Designing a helical minibinder for a Legionella glycoxylase

The target was a Legionella protein annotated as a glycoxylase, possibly a single domain of it. Its site consisted mainly of strands bearing aromatic and aliphatic side chains, together with nearby loops and a short helical stretch. The binder was an 83-residue minibinder with three helices. All structures and binding effects described here came from prediction, with no laboratory measurement behind them.

Target sequence: MSISNSNPFCWHELITPHLDQAKDFYTKLLGWQFIEHTINNSIYTMIIINDKEFGGIKQMTLDSASDSRAQWLSYLSVNNLNSILDQAKKLGAIIKTPMTAIGNYGHFAVITDPTGATVALWEPQSKCAMETQ

Starting binder sequence: QYTFRELERQARQLIDDVERLLKEEGDDGSEERRRDLEQLLSIVRNFIKEIRKFAGSDDSREARRNARRRLFRLFILFRLILN

Structure prediction before any mutation:
Amino acid sequence: MSISNSNPFCWHELITPHLDQAKDFYTKLLGWQFIEHTINNSIYTMIIINDKEFGGIKQMTLDSASDSRAQWLSYLSVNNLNSILDQAKKLGAIIKTPMTAIGNYGHFAVITDPTGATVALWEPQSKCAMETQ
Amino acid sequence: QYTFRELERQARQLIDDVERLLKEEGDDGSEERRRDLEQLLSIVRNFIKEIRKFAGSDDSREARRNARRRLFRLFILFRLILN
Repeated sequence: MSISNSNPFCWHELITPHLDQAKDFYTKLLGWQFIEHTINNSIYTMIIINDKEFGGIKQMTLDSASDSRAQWLSYLSVNNLNSILDQAKKLGAIIKTPMTAIGNYGHFAVITDPTGATVALWEPQSKCAMETQ
Repeated sequence: QYTFRELERQARQLIDDVERLLKEEGDDGSEERRRDLEQLLSIVRNFIKEIRKFAGSDDSREARRNARRRLFRLFILFRLILN
């Protein structure tokens, strides 16, 4: 198993039912700023650190689950998401969200690693799929 | 690895997709969904304007990484509107 590049996290998402409390906490703790978008009757909040967009906050609905379901979900860029998911399962990961397209721009999936940590994997659309180059 | 040219191409493709959805929904789409799509369109256009400034001034590894993060955000917003 190899890391095929510097493999930076490409996005970070806080998933929480308590949007305003989270904004207040991180503003007071770290000085974060936010830009809010209301989409599909939901608020998606962009996290601004040093004038750069770092990640977002997605407000989740409170269903029958406890508020301990709030979590950070980080996105790692990968090549060949199908192959990575096959390998992840062999290594003991659980697929929480199967490979899912975002339009024609790429695919993502969400896994739980063998230690119980959840992470998203993002494969941007390949050059062959996008153009003749 | 994405260049600023490739990031811009993907952003323009997103503009086309959003504009097509706006035309296809016409009078049957909700005002809220139309408003969300128009908001996204504005954000994507502003993104293109900004990455063109970076491509013209300094094409650094850090600048490309930051632009890639911002483009991914636009895909997340698009997904939220579609679902």

Each step altered the parent sequence, meaning the best design up to that point, and was compared with it.

The variant p.Leu7Tyr had far higher predicted affinity than the starting design. Leu7, in the binder's first helix, had made no steady contact, whereas tyrosine packed against target Cys128, presumably because its longer ring could span the gap. Binder Glu6 and Arg69 gained hydrogen bonds to target Ser126 and the Glu53 backbone, and binder Arg65 met target Asn7, although binder Glu32 lost its bond to the target Asn41 backbone. The change entered the parent sequence.

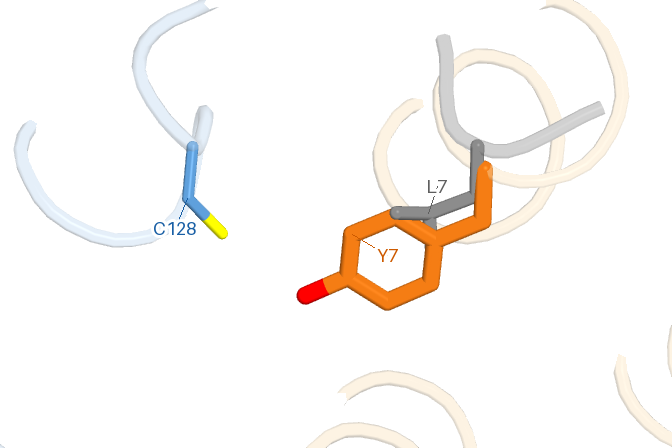
The p.Leu7Tyr change beside target Cys128, with the old side chain gray, the new one orange and target residues blue. These views use one predicted model apiece and draw its polar contacts as dashes; the discussion ignores those that don't recur across predictions.

With p.Ile76Met, predicted affinity stayed about level. In the third helix, isoleucine had packed on target Tyr44, and the more flexible methionine lay against both Tyr44 and Trp11. Binder Arg79 gained a salt bridge to target Glu13, while binder Arg65 left target Asn7. Either hydrophobic side chain appeared to suit this aromatic surface, and Ile76 stayed.

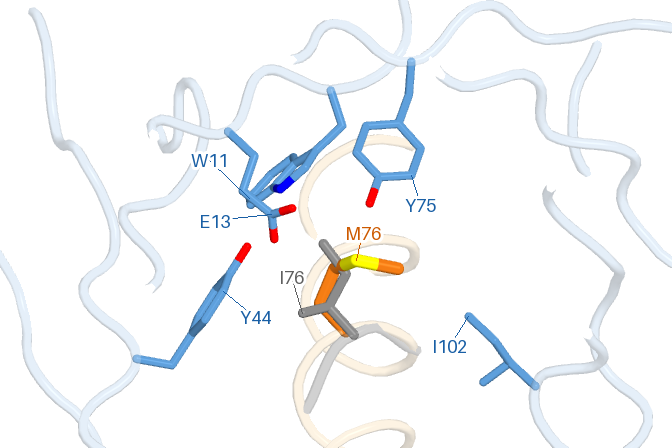
The p.Ile76Met change with target Trp11, Glu13, Tyr44, Tyr75 and Ile102.

The prediction for p.Leu14Lys with p.Glu32Gln was, in short, much worse. Leu14 in the first helix had packed on target Tyr105 and shared a backbone hydrogen bond with it, while Glu32 in the second only grazed target Asn41. The variant could not be placed reliably and was dropped. A charge beside the tyrosine ring was a plausible cause, but neither change was tested alone.

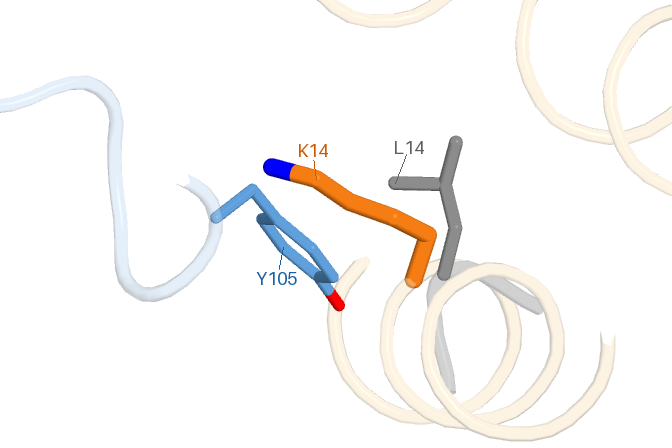
The p.Leu14Lys change beside target Tyr105.

Together, p.Gln1Ser and p.Phe78Tyr boosted predicted binding. Neither residue at the binder's amino terminus held a steady contact, and both rings at position 78, in the third helix, packed on target Tyr105. The contacts therefore did not explain the gain or show which change produced it. Both were carried forward.

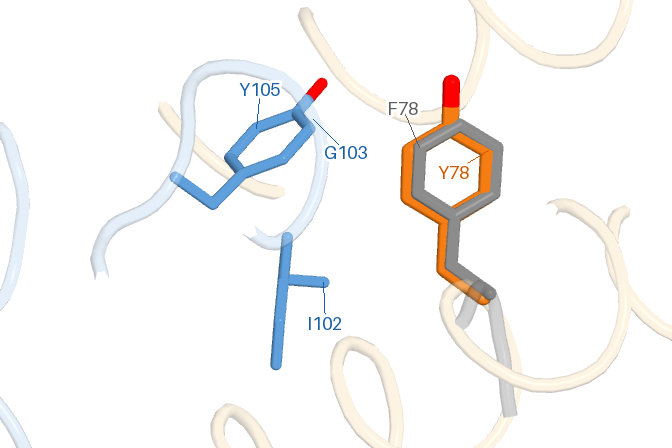
The p.Phe78Tyr change with target Ile102, Gly103 and Tyr105.

With p.Phe75Pro, the binder was expected to bind far less tightly. Phe75 in the third helix had packed against target Tyr105 and Trp122, and the proline variant had no dependable placement. Proline removed the aromatic ring and may also have distorted the helix. It was not kept.

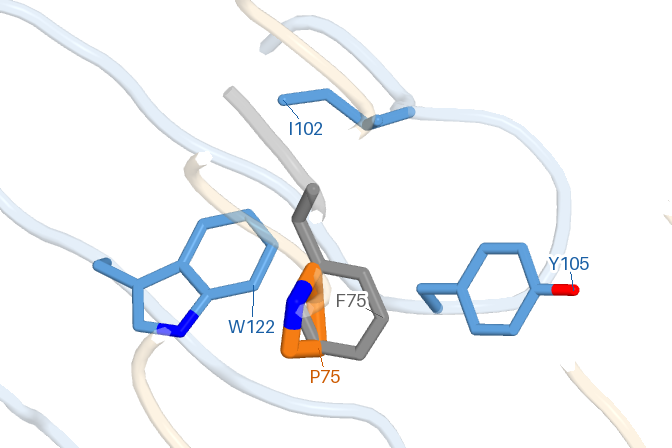
The p.Phe75Pro change with target Ile102, Tyr105 and Trp122.

The change p.Phe75Ser was predicted to disfavor complex formation strongly. Again no convincing bound arrangement emerged. Serine lacks proline's backbone constraint, so the shared loss of a large hydrophobic ring against target Tyr105 and Trp122 seemed the simpler explanation for both results. Phe75 remained.

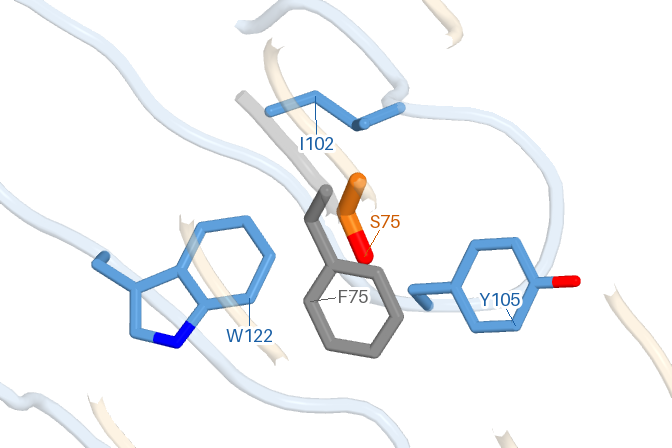
The p.Phe75Ser change with target Ile102, Tyr105 and Trp122.

The variant p.Arg73Met had computed affinity similar to that of the parent sequence. Arg73, in the third helix, had packed on target Trp11, Met46 and Glu53 and formed a salt bridge with the glutamate. Methionine kept the packing without the charge, suggesting that the bridge contributed little overall. The change was not adopted.

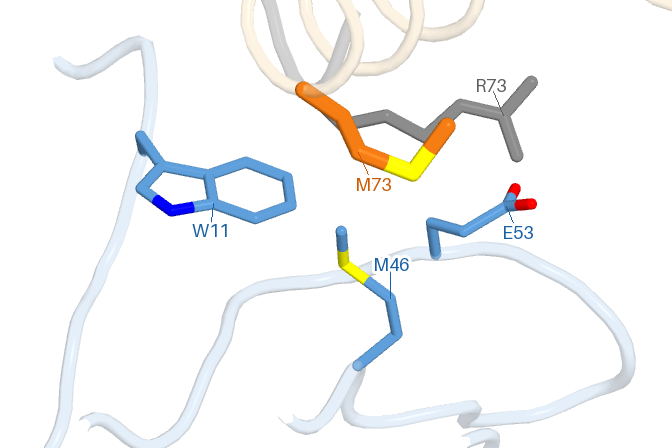
The p.Arg73Met change with target Trp11, Met46 and Glu53.

For p.Leu80Trp, predicted affinity diminished. Leu80, near the end of the third helix, had packed on target Ile39 and Tyr44 and made a backbone hydrogen bond with Asn40. Tryptophan kept that packing and reached target Lys58 but lost the bond. Despite some gains elsewhere, binder Arg69 and Ile76 came away from target Phe54 and Trp11, respectively. The bulky ring may have unseated the helix, and leucine was retained.

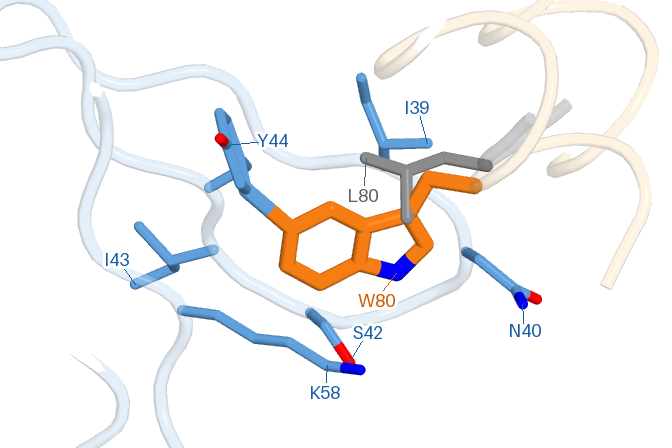
The p.Leu80Trp change with target Ile39, Asn40, Ser42, Tyr44 and Lys58.

In a word, the prediction for p.Glu6Ile with p.Ile43Asp was worse. In the first helix, a light touch on target Ser126 gave way to packing on Met130. In the second, Ile43 had packed on target His37, which the short, charged aspartate hardly reached. Binder Asp36 also lost its hydrogen bond to the target Asn40 backbone, while binder Ile81 gained a backbone bond with that residue. The lost packing may have mattered, but the effects could not be separated, and neither change was kept.

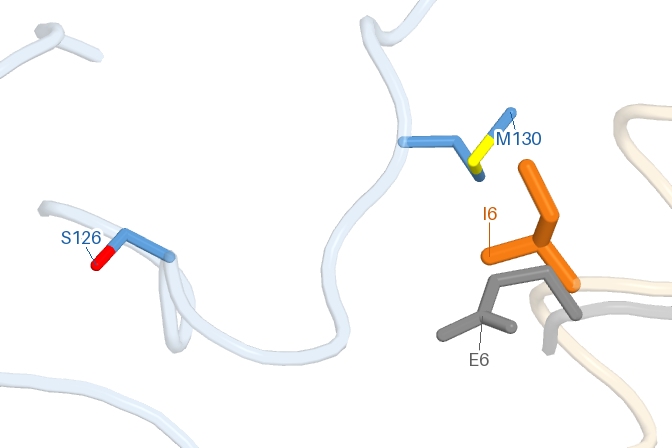
The p.Glu6Ile change with target Ser126 and Met130.

The change p.Gln39Tyr left predicted binding essentially as it was. Glutamine in the second helix had only brushed target His37, Thr38 and Ile39. Tyrosine packed on His37 and Ile39 and hydrogen-bonded to the histidine. Why these closer contacts brought no benefit was unclear, and Gln39 stayed.

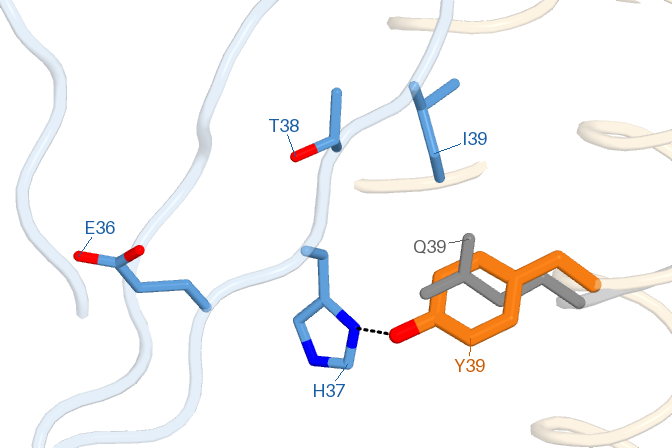
The p.Gln39Tyr change with target Glu36, His37, Thr38 and Ile39.

With p.Phe75Ala and p.Leu80Met, the binder was expected to bind much less tightly. Alanine lost target Tyr105 and Trp122 and merely grazed Ile102. Methionine preserved leucine's contacts with target Ile39, Asn40 and Tyr44 and added Ser42. Given the proline and serine results, the missing ring at position 75 was the likelier cause, though methionine was not tested alone. Both changes were discarded.

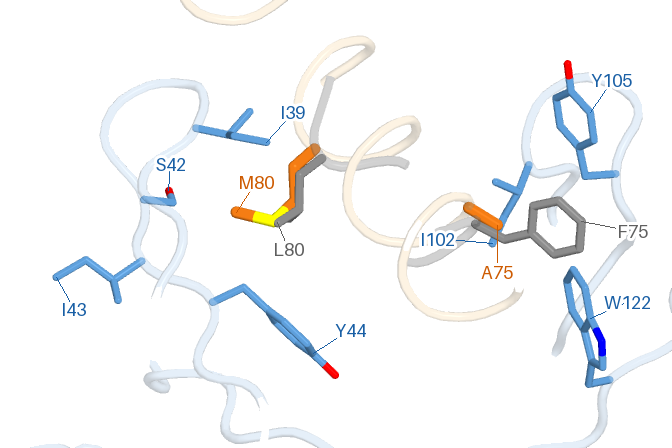
The p.Phe75Ala and p.Leu80Met changes with target Ile39, Tyr44, Ile102, Tyr105 and Trp122.

The change p.Asp17Leu was predicted to weigh heavily against complex formation. Asp17 in the first helix had hydrogen-bonded to target Tyr105, which a leucine side chain cannot do, and the variant had no reliable position on the target. The tyrosine apparently needed a polar partner as well as hydrophobic cover. Asp17 was retained.

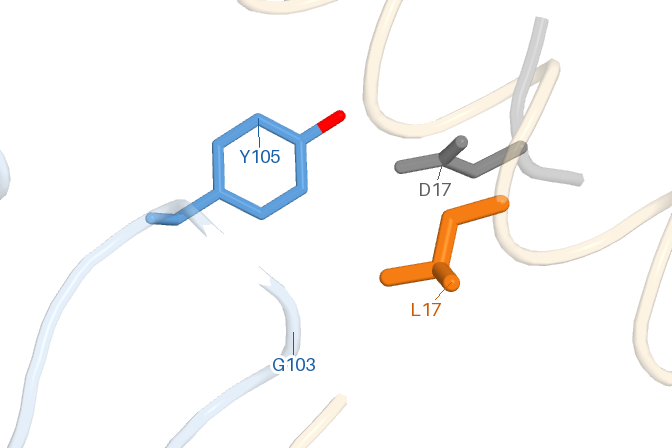
The p.Asp17Leu change with target Gly103 and Tyr105.

The variant p.Arg73Gly had higher predicted affinity than the parent sequence. Glycine gave up the salt bridge to target Glu53 and scarcely touched Trp11 and Met46. However, binder Glu62 now packed on target Lys52, and binder Asn66 hydrogen-bonded to the target Glu53 backbone. Since methionine had been neutral, the benefit may have come from removing bulk and letting the helix settle against the strands. Gly73 joined the parent sequence.

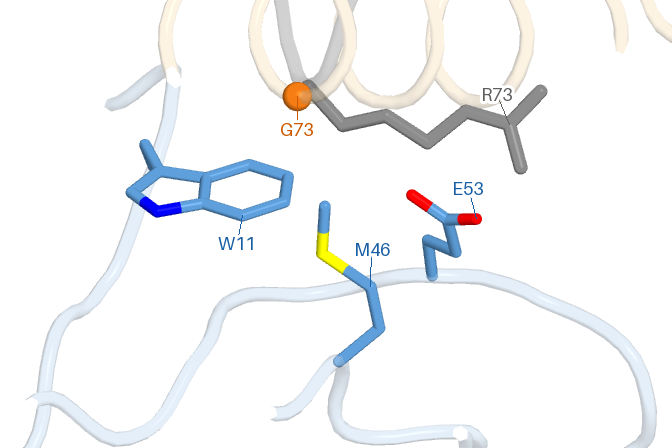
The p.Arg73Gly change with target Trp11, Met46 and Glu53.

For p.Asp36Arg, computed affinity fell sharply. Asp36 in the second helix had packed on target Ile39 and hydrogen-bonded to the Asn40 backbone. Arginine kept the packing but not the bond, and binder Leu77 lost contact with target Ile39. A short carboxylate can accept a bond from a backbone amide, a role that arginine probably could not fill. Asp36 stayed.

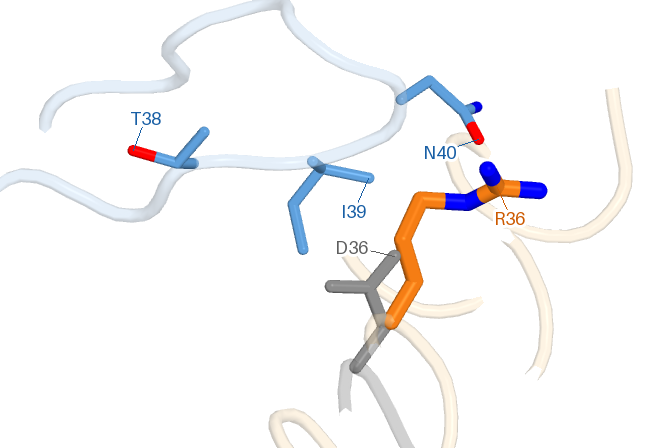
The p.Asp36Arg change with target Thr38, Ile39 and Asn40.

The predicted verdict on p.Gln10Met with p.Leu77Phe was worse. In the first helix, methionine packed on target Met130, replacing glutamine's faint contacts with Tyr105, Ser126 and Ala129. In the third, phenylalanine kept target His37 and Ile39 but lost leucine's packing on Tyr44 and Met46. The binder shifted, its amino terminus gaining contacts while Ile43, Glu62 and Asn66 lost theirs with target His37, Lys52 and Glu53. Either change could have driven the shift, and neither was kept.

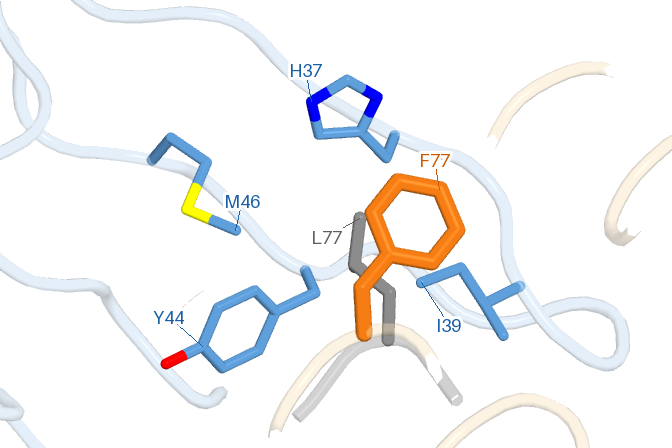
The p.Leu77Phe change with target His37, Ile39, Tyr44 and Met46.

The change p.Arg9Leu made little difference to predicted binding. Arg9 in the first helix had only skimmed target Ser126, and leucine made no steady contact, consistent with a peripheral position. The parent sequence was unchanged.

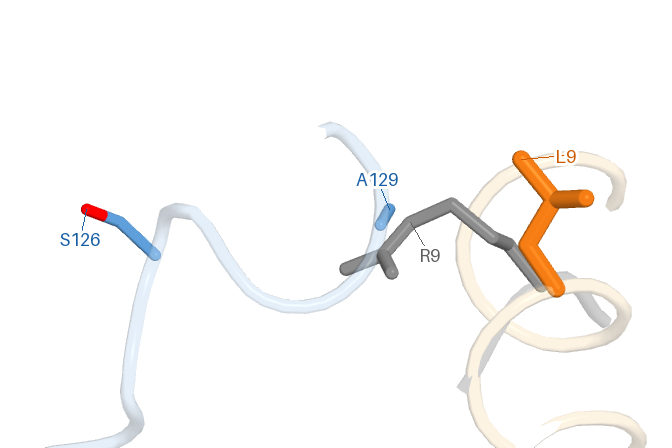
The p.Arg9Leu change with target Ser126 and Ala129.

The best design overall carried p.Gln1Ser, p.Leu7Tyr, p.Arg73Gly and p.Phe78Tyr. Its predicted binding was far better than at the start, and its interface was modelled with confidence.

Final binder sequence: SYTFREYERQARQLIDDVERLLKEEGDDGSEERRRDLEQLLSIVRNFIKEIRKFAGSDDSREARRNARRRLFGLFILYRLILN

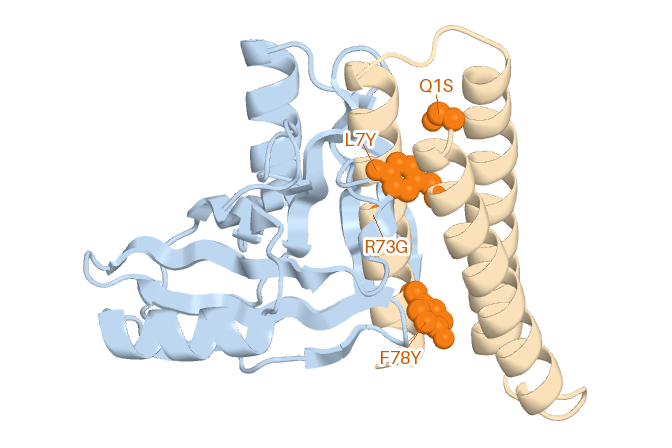
The final complex, with the target pale blue, the binder pale orange and side chains that differ from the start shown as orange spheres.

The predictions favored a binder that enclosed target Tyr105, with Phe75 against it and Trp122, Asp17 as a hydrogen-bond partner, and Leu14 and Tyr78 alongside. Across the strands, binder Phe72, Ile76, Leu77 and Leu80 supplied hydrophobic packing on target Trp11, Ile39, Tyr44 and Met46, with methionine tolerated at position 76. Also favored were Asp36 against the target Asn40 backbone, Tyr7 reaching the target's Cys128 and Ala129 stretch, and glycine over a long side chain at position 73. The predictions argued against losing the ring at position 75, placing leucine at 17, reversing the charge at 36 or putting tryptophan at 80. Lys14, Asp43 and Phe77 also warranted caution, though each appeared only alongside another change.